# Fitting a nanobody to a YdhG-like domain

The site on this YdhG-like domain-containing protein poses a mixed chemical problem. Aromatic and aliphatic side chains lie among charged groups and exposed backbone, spread over a helix, strands and loops. A binder must cover the nonpolar surface while compensating the polar groups it takes from water.

Target sequence: MWETARMVGMDAVQEYIDAIPPEHRFLFDRVSGLILESFPGASPVLSYGMPTYRVGKRKLHVGAWQHGISLYGWGKDRDGGFTSRHPELVTGKATIRLRSKDVGVTDAELRELIRATLKA

Starting nanobody: EVQLVESGGGLVQAGGSLRLSCAASGFTFSDYSMGWYRQAPGKQRVVVASITGFGDTDYSNSVKGRFTISRDNAKNTVYLQMNSLKPEDTAVYYCAKKYFSIGLGDTSAVDYWGQGTQVTVSS

A model of the two together, with the target as the first chain:
């Protein structure tokens, strides 16, 4: 039994991650890994009910949906051209939806999106 | 204390419309996905529609094109506009607060349920 009190917020993010359907967990871990590769100090917190990676004033929200992983970015024109190249992955006002069965994007493209969203 | 209070149910003829509302309190509304679920007599409760804090929506195939989920974060309210109603839409409709932004169809992701409101569609 841990003698240290549980840290509020870290438990909530881990609970979210543990609840991700197994078929989507690999894609979540891929996206999370690419974020932390570029921004090692951007440990996620729970915001809008999903893991949220922060760098300064910039945020990237990463959540599960029925067929995969959703990405929400803050700010227009901060996607490095990703949504122009992949309009089929865009839904709503600024949501990118990746599908676990056919992601259709490379790690290099995801890194470019991540860096464009989070870089000051 | 989390509270979800549904309203707007009733009796309507096939082809008609109803608008359900769900007033939410006791949590930071914009941080959570919300859903509408329904349960017909003798059947399991199933998802109808869900909406994220950002306003992105998902629908079950049986209601796509006929139902619209929306939310007003300033009023802590989620809505279900139901058009072109059919007798098979007859059910108790439940508002739901989800644990997190988890996709359509999983009742295990529901944190709190409302009391339900009856919708009856006559042929």
């Amino acid at each position: 039994m841990w003698e240290t009190a549980r840290m509020v917020g870290m438990d909530a993010v881990q609970e979210y991650i543990d609840a991700i359907p197994p078929e989507h967990r690999f894609l979540f871990d891929r996206v999370s890994g690419l974020i932390l590769e570029s921004f090692p100090g951007a440990s996620p917190v729970l915001s809008y009910g999903m893991p949220t990676y922060r760098v300064g004033k910039r945020k990237l929200h990463v959540g599960a949906w029925q067929h995969g992983i959703s990405l929400y970015g803050w700010g227009k024109d901060r996607d490095g051209g990703f949504t122009s190249r992949h309009p089929e992955l865009v839904t709503g006002k600024a949501t990118i939806r990746l599908r676990s069965k056919d992601v259709g994007v490379t790690d290099a493209e995801l890194r470019e999106l991540i860096r464009a969203t989070l870089k000051a | 204390e989390v509270q979800l209070v549904e309203s707007g149910g009733g009796l309507v003829q096939a082809g008609g419309s109803l608008r359900l509302s769900c007033a939410a309190s006791g949590f930071t509304f914009s941080d959570y996905s919300m859903g509408w679920y329904r349960q017909a007599p003798g059947k399991q409760r199933v998802v109808v529609a869900s909406i994220t804090g950002f306003g992105d929506t998902d629908y079950s195939n049986s209601v796509k094109g006929r139902f619209t989920i929306s939310r007003d974060n300033a009023k802590n309210t989620v809505y279900l506009q139901m058009n072109s109603l059919k007798p098979e839409d007859t059910a108790v409709y439940y508002c739901a607060k989800k644990y997190f932004s988890i996709g359509l169809g999983d009742t295990s992701a529901v944190d709190y349920w409302g009391q339900g409101t009856q919708v009856t569609v006559s042929s």

All structures and changes in binding described here are computed predictions, and none has been checked by experiment. Residues are numbered sequentially along each chain, not by an antibody scheme. Every mutation is in the binder, and each design is compared with its parent, the best design so far.

## Thr57→Tyr

Thr57, in CDR2, only grazes target Arg97. The design ranks worse, and the model cannot place it reliably. So slight an original contact does not explain the loss.

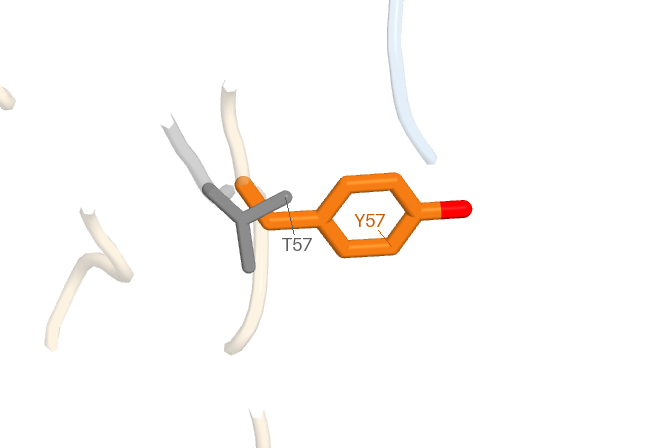
Thr57→Tyr, with the old side chain gray and the new one orange; target residues, blue in other close-ups, are too distant to appear. Each close-up shows one of several predicted models, with close polar atoms joined by dashes; the description keeps to bonds found in a majority of the models.

## Ser101→Ala

In CDR3, Ser101 hydrogen-bonds through its backbone to target Tyr16 and Gly49, and rests against Gly49 and Met50. The alanine design is expected to be a weaker binder and has no dependable pose. Alanine can make the same backbone bonds, so the hydroxyl probably matters.

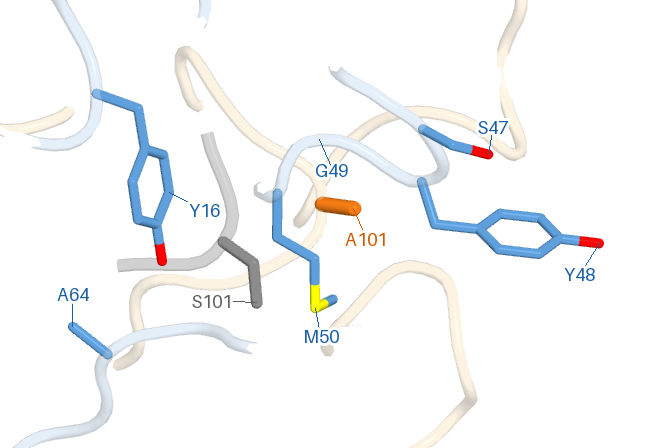
Ser101→Ala, laid onto the parent's pose, with target Tyr16, Tyr48, Gly49 and Met50.

## Asp31→Met + Gly53→Pro + Leu104→Tyr

Asp31 in CDR1 lies against target Tyr48 and hydrogen-bonds to the backbone of Tyr48 and Gly49. Gly53 in CDR2 has no steady contact, and Leu104 in CDR3 brushes target Gln66. The design ranks far better and becomes the parent.

Pro53 now packs against target Tyr48, and binder Ser101 gains a hydrogen bond to that residue's backbone. Met31 makes only glancing contacts, and Tyr104 no steady ones. Proline may add nonpolar surface while stiffening CDR2, but no mutation can be credited alone.

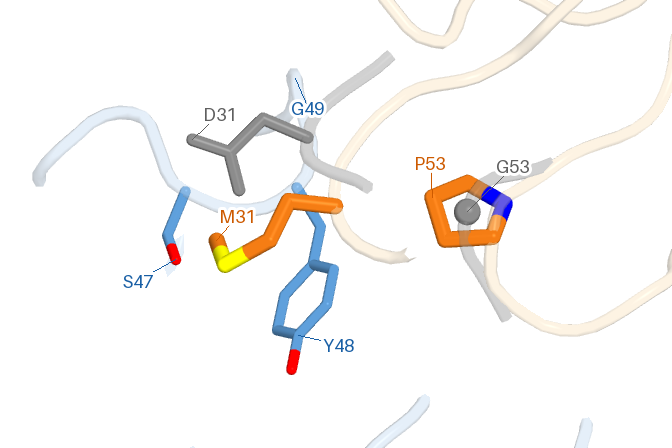
Asp31→Met and Gly53→Pro beside target Ser47, Tyr48 and Gly49.

## Thr52→Asn

Thr52 in CDR2 just reaches target Tyr72. With asparagine, the design comes out far behind in the prediction. The faint contact persists, but the pose shifts: despite some new contacts, binder Phe100 leaves target Glu15 and Leu46, and binder Asp56 no longer rests on target Thr95. Threonine may help set the loop's shape.

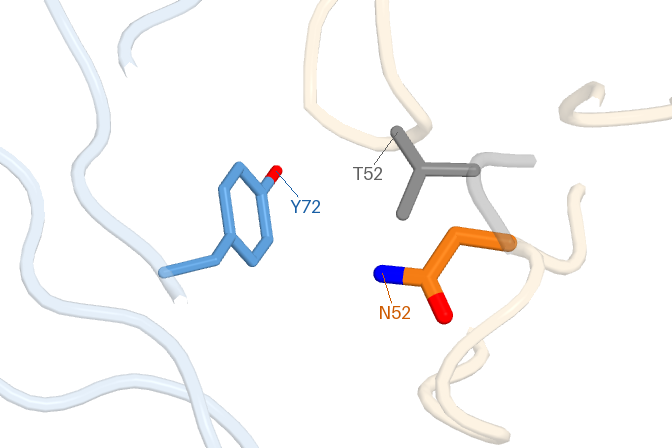
Thr52→Asn next to target Tyr72.

## Thr52→Asn + Lys98→Gly + Tyr104→Ile

Thr52 grazes target Tyr72, while Lys98 and Tyr104 in CDR3 have no steady target partners. By the model, this design is far less likely to bind, and no reliable pose emerges. Asn52 is already costly alone, so the other mutations cannot be judged here.

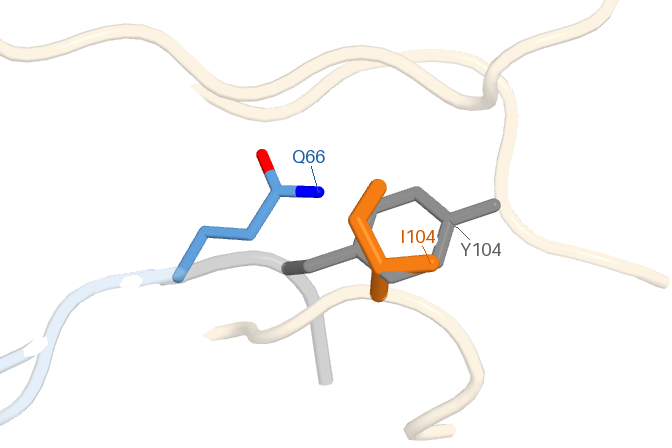
Tyr104→Ile, laid onto the parent's pose, near target Gln66.

## Thr52→Ile + Phe54→Leu + Ile102→Pro

Thr52 sits at the fringe of target Tyr72, whereas Phe54 in CDR2 nestles among target Tyr48, Met50, His61 and Tyr72. Ile102 in CDR3 meets target Tyr16 and Ala19. The design ranks far worse and cannot be placed with confidence. Losing the aromatic ring or distorting either loop could be responsible.

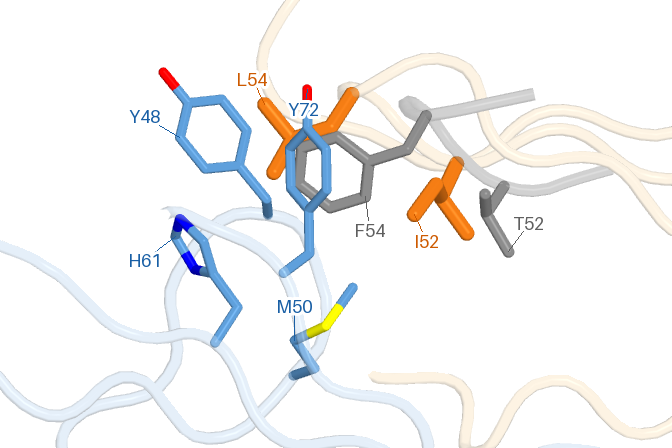
Phe54→Leu and Thr52→Ile with target Tyr48, Met50, His61 and Tyr72.

## Lys98→Gly

Lys98, which has no steady target contact, now changes alone. The design is expected to be a far weaker binder, and its pose is uncertain. Contacts offer no explanation, though glycine may loosen the base of CDR3.

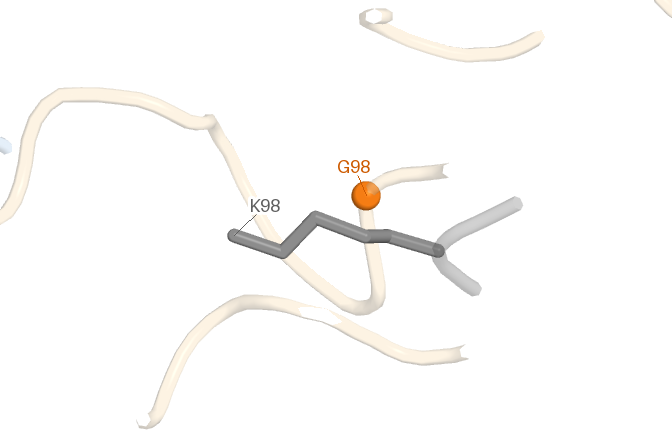
Lys98→Gly, with no target residue near enough to draw.

## Phe100→Leu

Phe100 in CDR3 covers target Glu15, Tyr16 and Leu46. The leucine design comes out ahead in the prediction and is carried forward. Leu100 keeps only target Tyr16, but binder Tyr99 reaches target Glu15, and binder Asp56 trades its hydrogen bond to target Thr95 for a salt bridge with Arg97. The benefit may lie in these neighboring adjustments.

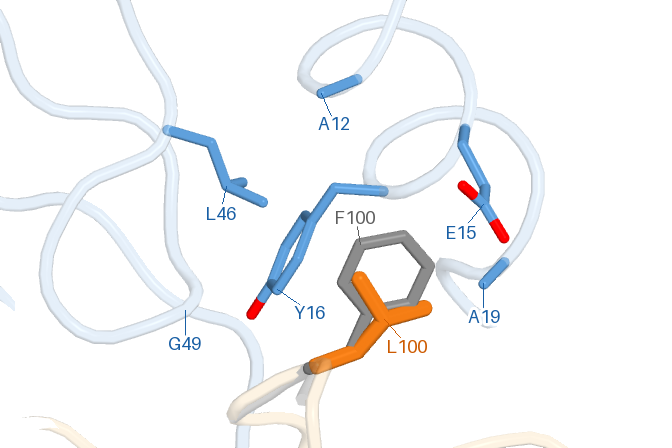
Phe100→Leu among target Glu15, Tyr16, Ala19 and Leu46.

## Asp56→Lys

Asp56 in CDR2 pairs with target Arg97, hydrogen-bonds to Ser70 and Tyr72, and lies against Tyr72 and Thr95. Reversing its charge makes the design far less likely to bind, by the model. No trustworthy pose remains, plausibly because lysine replaces a salt bridge with repulsion.

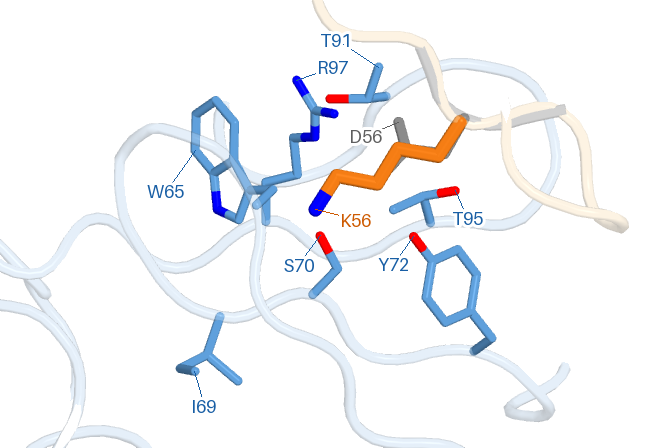
Asp56→Lys, laid onto the parent's pose, with target Ser70, Tyr72, Thr95 and Arg97.

## Phe54→Tyr

This mutation adds a hydroxyl to the ring held by target Tyr48, Met50, His61 and Tyr72. The design ranks far worse and lacks a reliable pose. The cluster probably offers that hydroxyl too little room or no suitable partner.

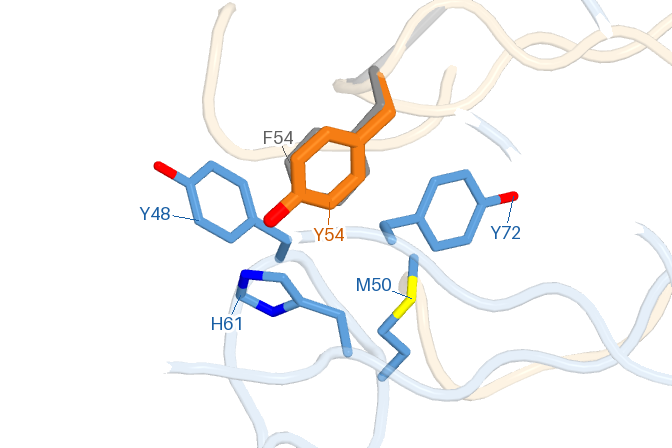
Phe54→Tyr, laid onto the parent's pose, with target Tyr48, Met50, His61 and Tyr72.

## Thr52→Tyr + Leu100→Met + Ile102→Arg

Thr52 brushes target Tyr72, Leu100 rests on target Tyr16, and Ile102 spans target Tyr16 and Ala19. The prediction puts this design behind the parent. In a shifted pose, Tyr52 reaches target Trp65, but Met100 and Arg102 make only faint contacts. Binder Tyr99 loses target Glu15, and binder Ser101 loses its bond to target Tyr16. A looser hold on the helix is a plausible cause.

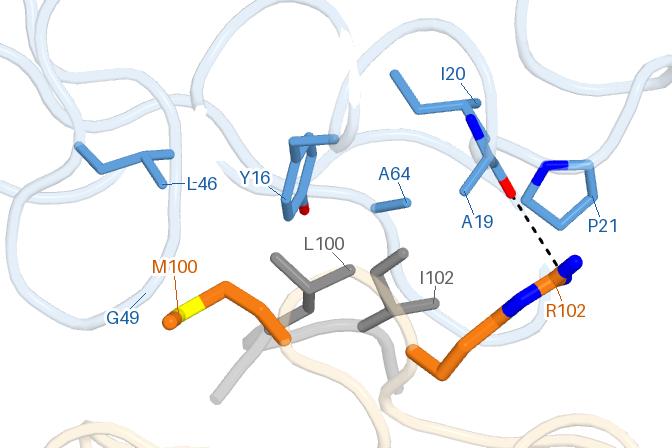
Leu100→Met and Ile102→Arg near target Tyr16, Ala19, Leu46 and Gly49.

## Tyr104→Pro

In the current parent, Tyr104 hydrogen-bonds to the backbone of target Ala19 and leans on target Pro21. The proline design is expected to be a stronger binder and becomes the parent. Pro104 gives up the hydrogen bond but keeps the packing, so the gain may come from restraining CDR3.

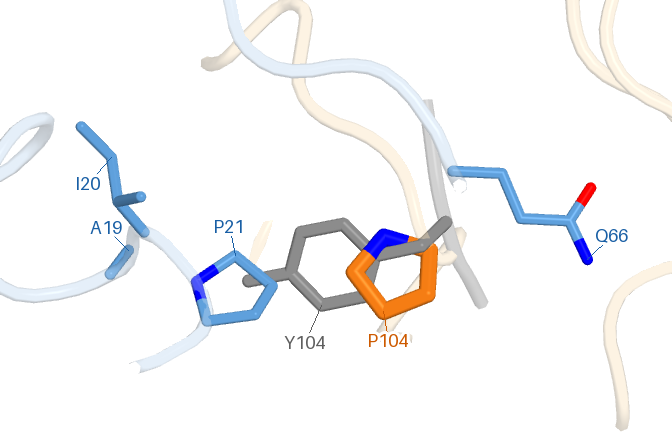
Tyr104→Pro with target Ala19, Ile20, Pro21 and Gln66.

## Ser101→Tyr

Ser101 bonds through its hydroxyl to the backbone of target Tyr48, and through its own backbone to target Tyr16 and Gly49. The design ranks far worse. Tyr101 keeps the latter bonds and reaches target Met50, Trp65 and Arg97, but loses the Tyr48 bond. Binder Phe54 also parts from target Met50, and binder Asp56 from target Tyr72. The large ring seems to gain its contacts at CDR2's expense.

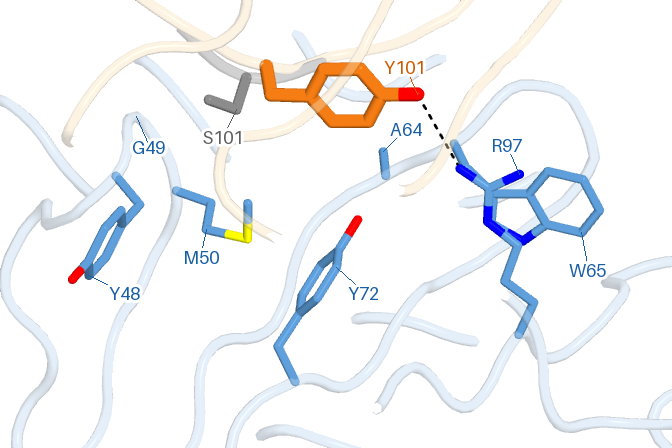
Ser101→Tyr among target Tyr48, Gly49, Met50, Trp65 and Arg97.

## Asp56→Leu

Asp56 engages target Tyr72, Thr95 and Arg97; leucine is similarly branched but nonpolar. The design falls far behind in the prediction, without a dependable pose. Together with the lysine result, this suggests that the carboxylate itself is needed.

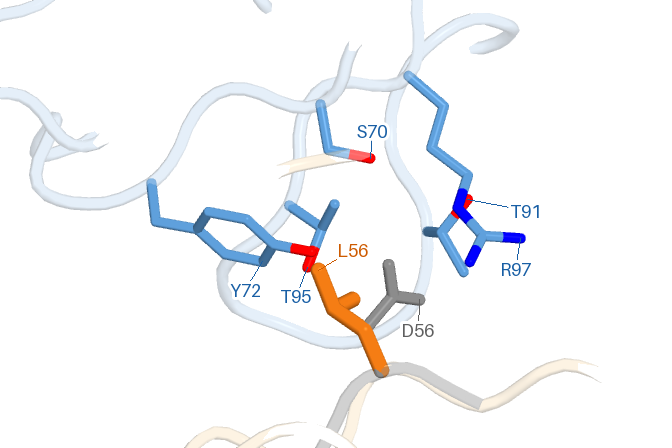
Asp56→Leu, laid onto the parent's pose, with target Tyr72, Thr95 and Arg97.

## Pro53→Arg

Pro53 sits against target Tyr48. With arginine, the design is expected to be a far weaker binder, and the model finds no convincing placement. A long, charged chain probably sacrifices both compact packing and loop rigidity.

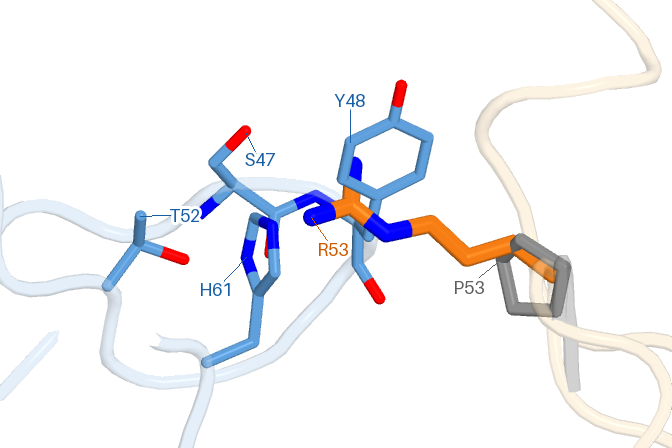
Pro53→Arg, laid onto the parent's pose, near target Ser47, Tyr48 and His61.

## Leu100→Ile

Leu100 contacts target Tyr16. The design bearing its isomer ranks worse. Ile100 retains that contact, but binder Tyr99 loses a hydrogen bond to target Glu15. Branching closer to the backbone may nudge this neighbor out of position.

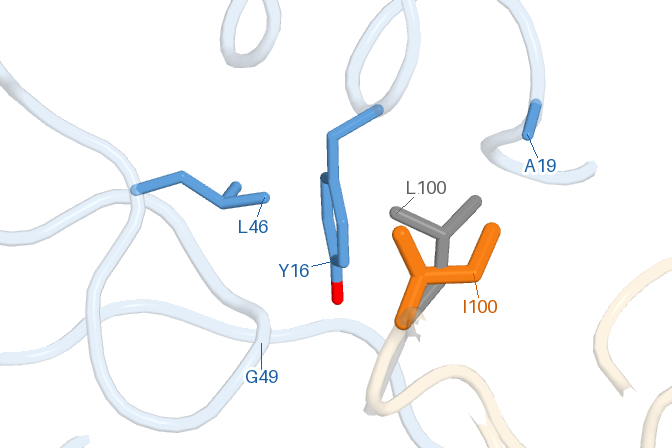
Leu100→Ile beside target Tyr16, Ala19, Leu46 and Gly49.

## Leu100→Phe

Leu100, resting on target Tyr16, reverts to the starting residue. By the model, the design is more likely to bind, and it is kept. Phe100 spreads across target Glu15, Tyr16, Ala19 and Leu46.

Broader coverage cannot be the whole reason, because leucine ranks better when the binder carries Tyr104. Pro104 is the only sequence difference between the two comparisons and may change how CDR3 presents the ring, although variation in the prediction could also contribute.

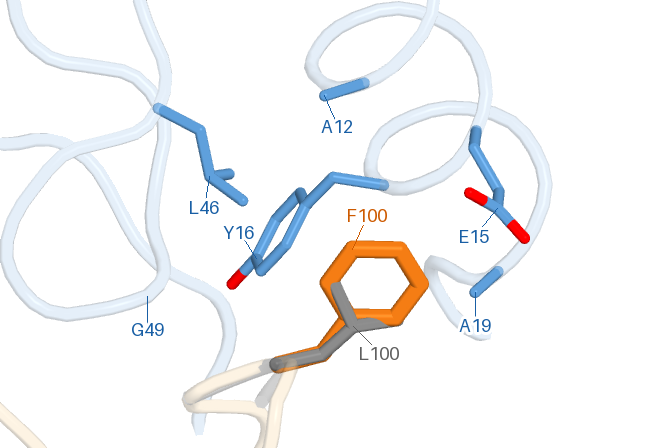
Leu100→Phe among target Glu15, Tyr16, Ala19 and Leu46.

## Asp31→Met + Gly53→Pro + Leu104→Pro

This last design is the best overall. It carries three net mutations and ranks far better than the starting nanobody, with a confidently predicted interface.

Final sequence: EVQLVESGGGLVQAGGSLRLSCAASGFTFSMYSMGWYRQAPGKQRVVVASITPFGDTDYSNSVKGRFTISRDNAKNTVYLQMNSLKPEDTAVYYCAKKYFSIGPGDTSAVDYWGQGTQVTVSS

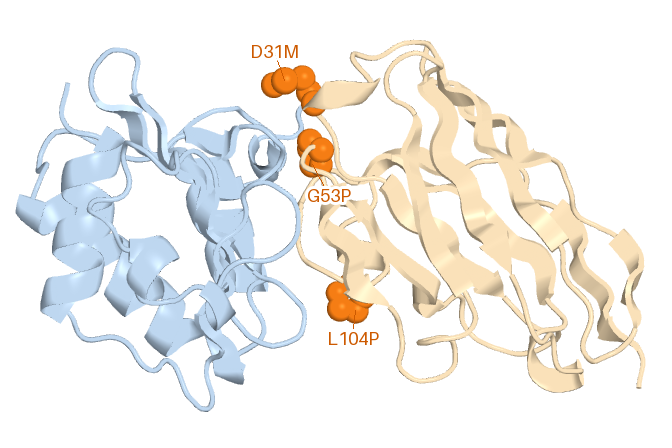
The final complex, with the target pale blue, the binder pale orange and side chains that differ from the start as orange spheres.

## What the target wants from a binder

In CDR2, the predictions favor compact Pro53 against target Tyr48, which binder Met31 also covers, and an unsubstituted Phe54 ring among target Tyr48, Met50, His61 and Tyr72. The adjacent polar patch suits acidic side chains: in the final complex, binder Asp56 hydrogen-bonds to target Thr95, while binder Asp58 pairs with target Arg97.

In CDR3, they favor small, polar Ser101 at the backbone of the target's Tyr48–Gly49 loop, flanked by hydrophobic residues facing the helix. These are Ile102 and, depending on context, phenylalanine or leucine at position 100. Proline is preferred to tyrosine at 104, where it finally rests on target Gln66, as binder Gly103 bonds to the backbone of target Ala64 and Gln66.

The predictions disfavor removing the binder's carboxylate at 56, adding a hydroxyl at 54, placing arginine at 53, and either trimming or enlarging Ser101. They also favor retaining binder Thr52, Thr57 and Lys98, since a residue that scarcely meets the target may still support the loops that do.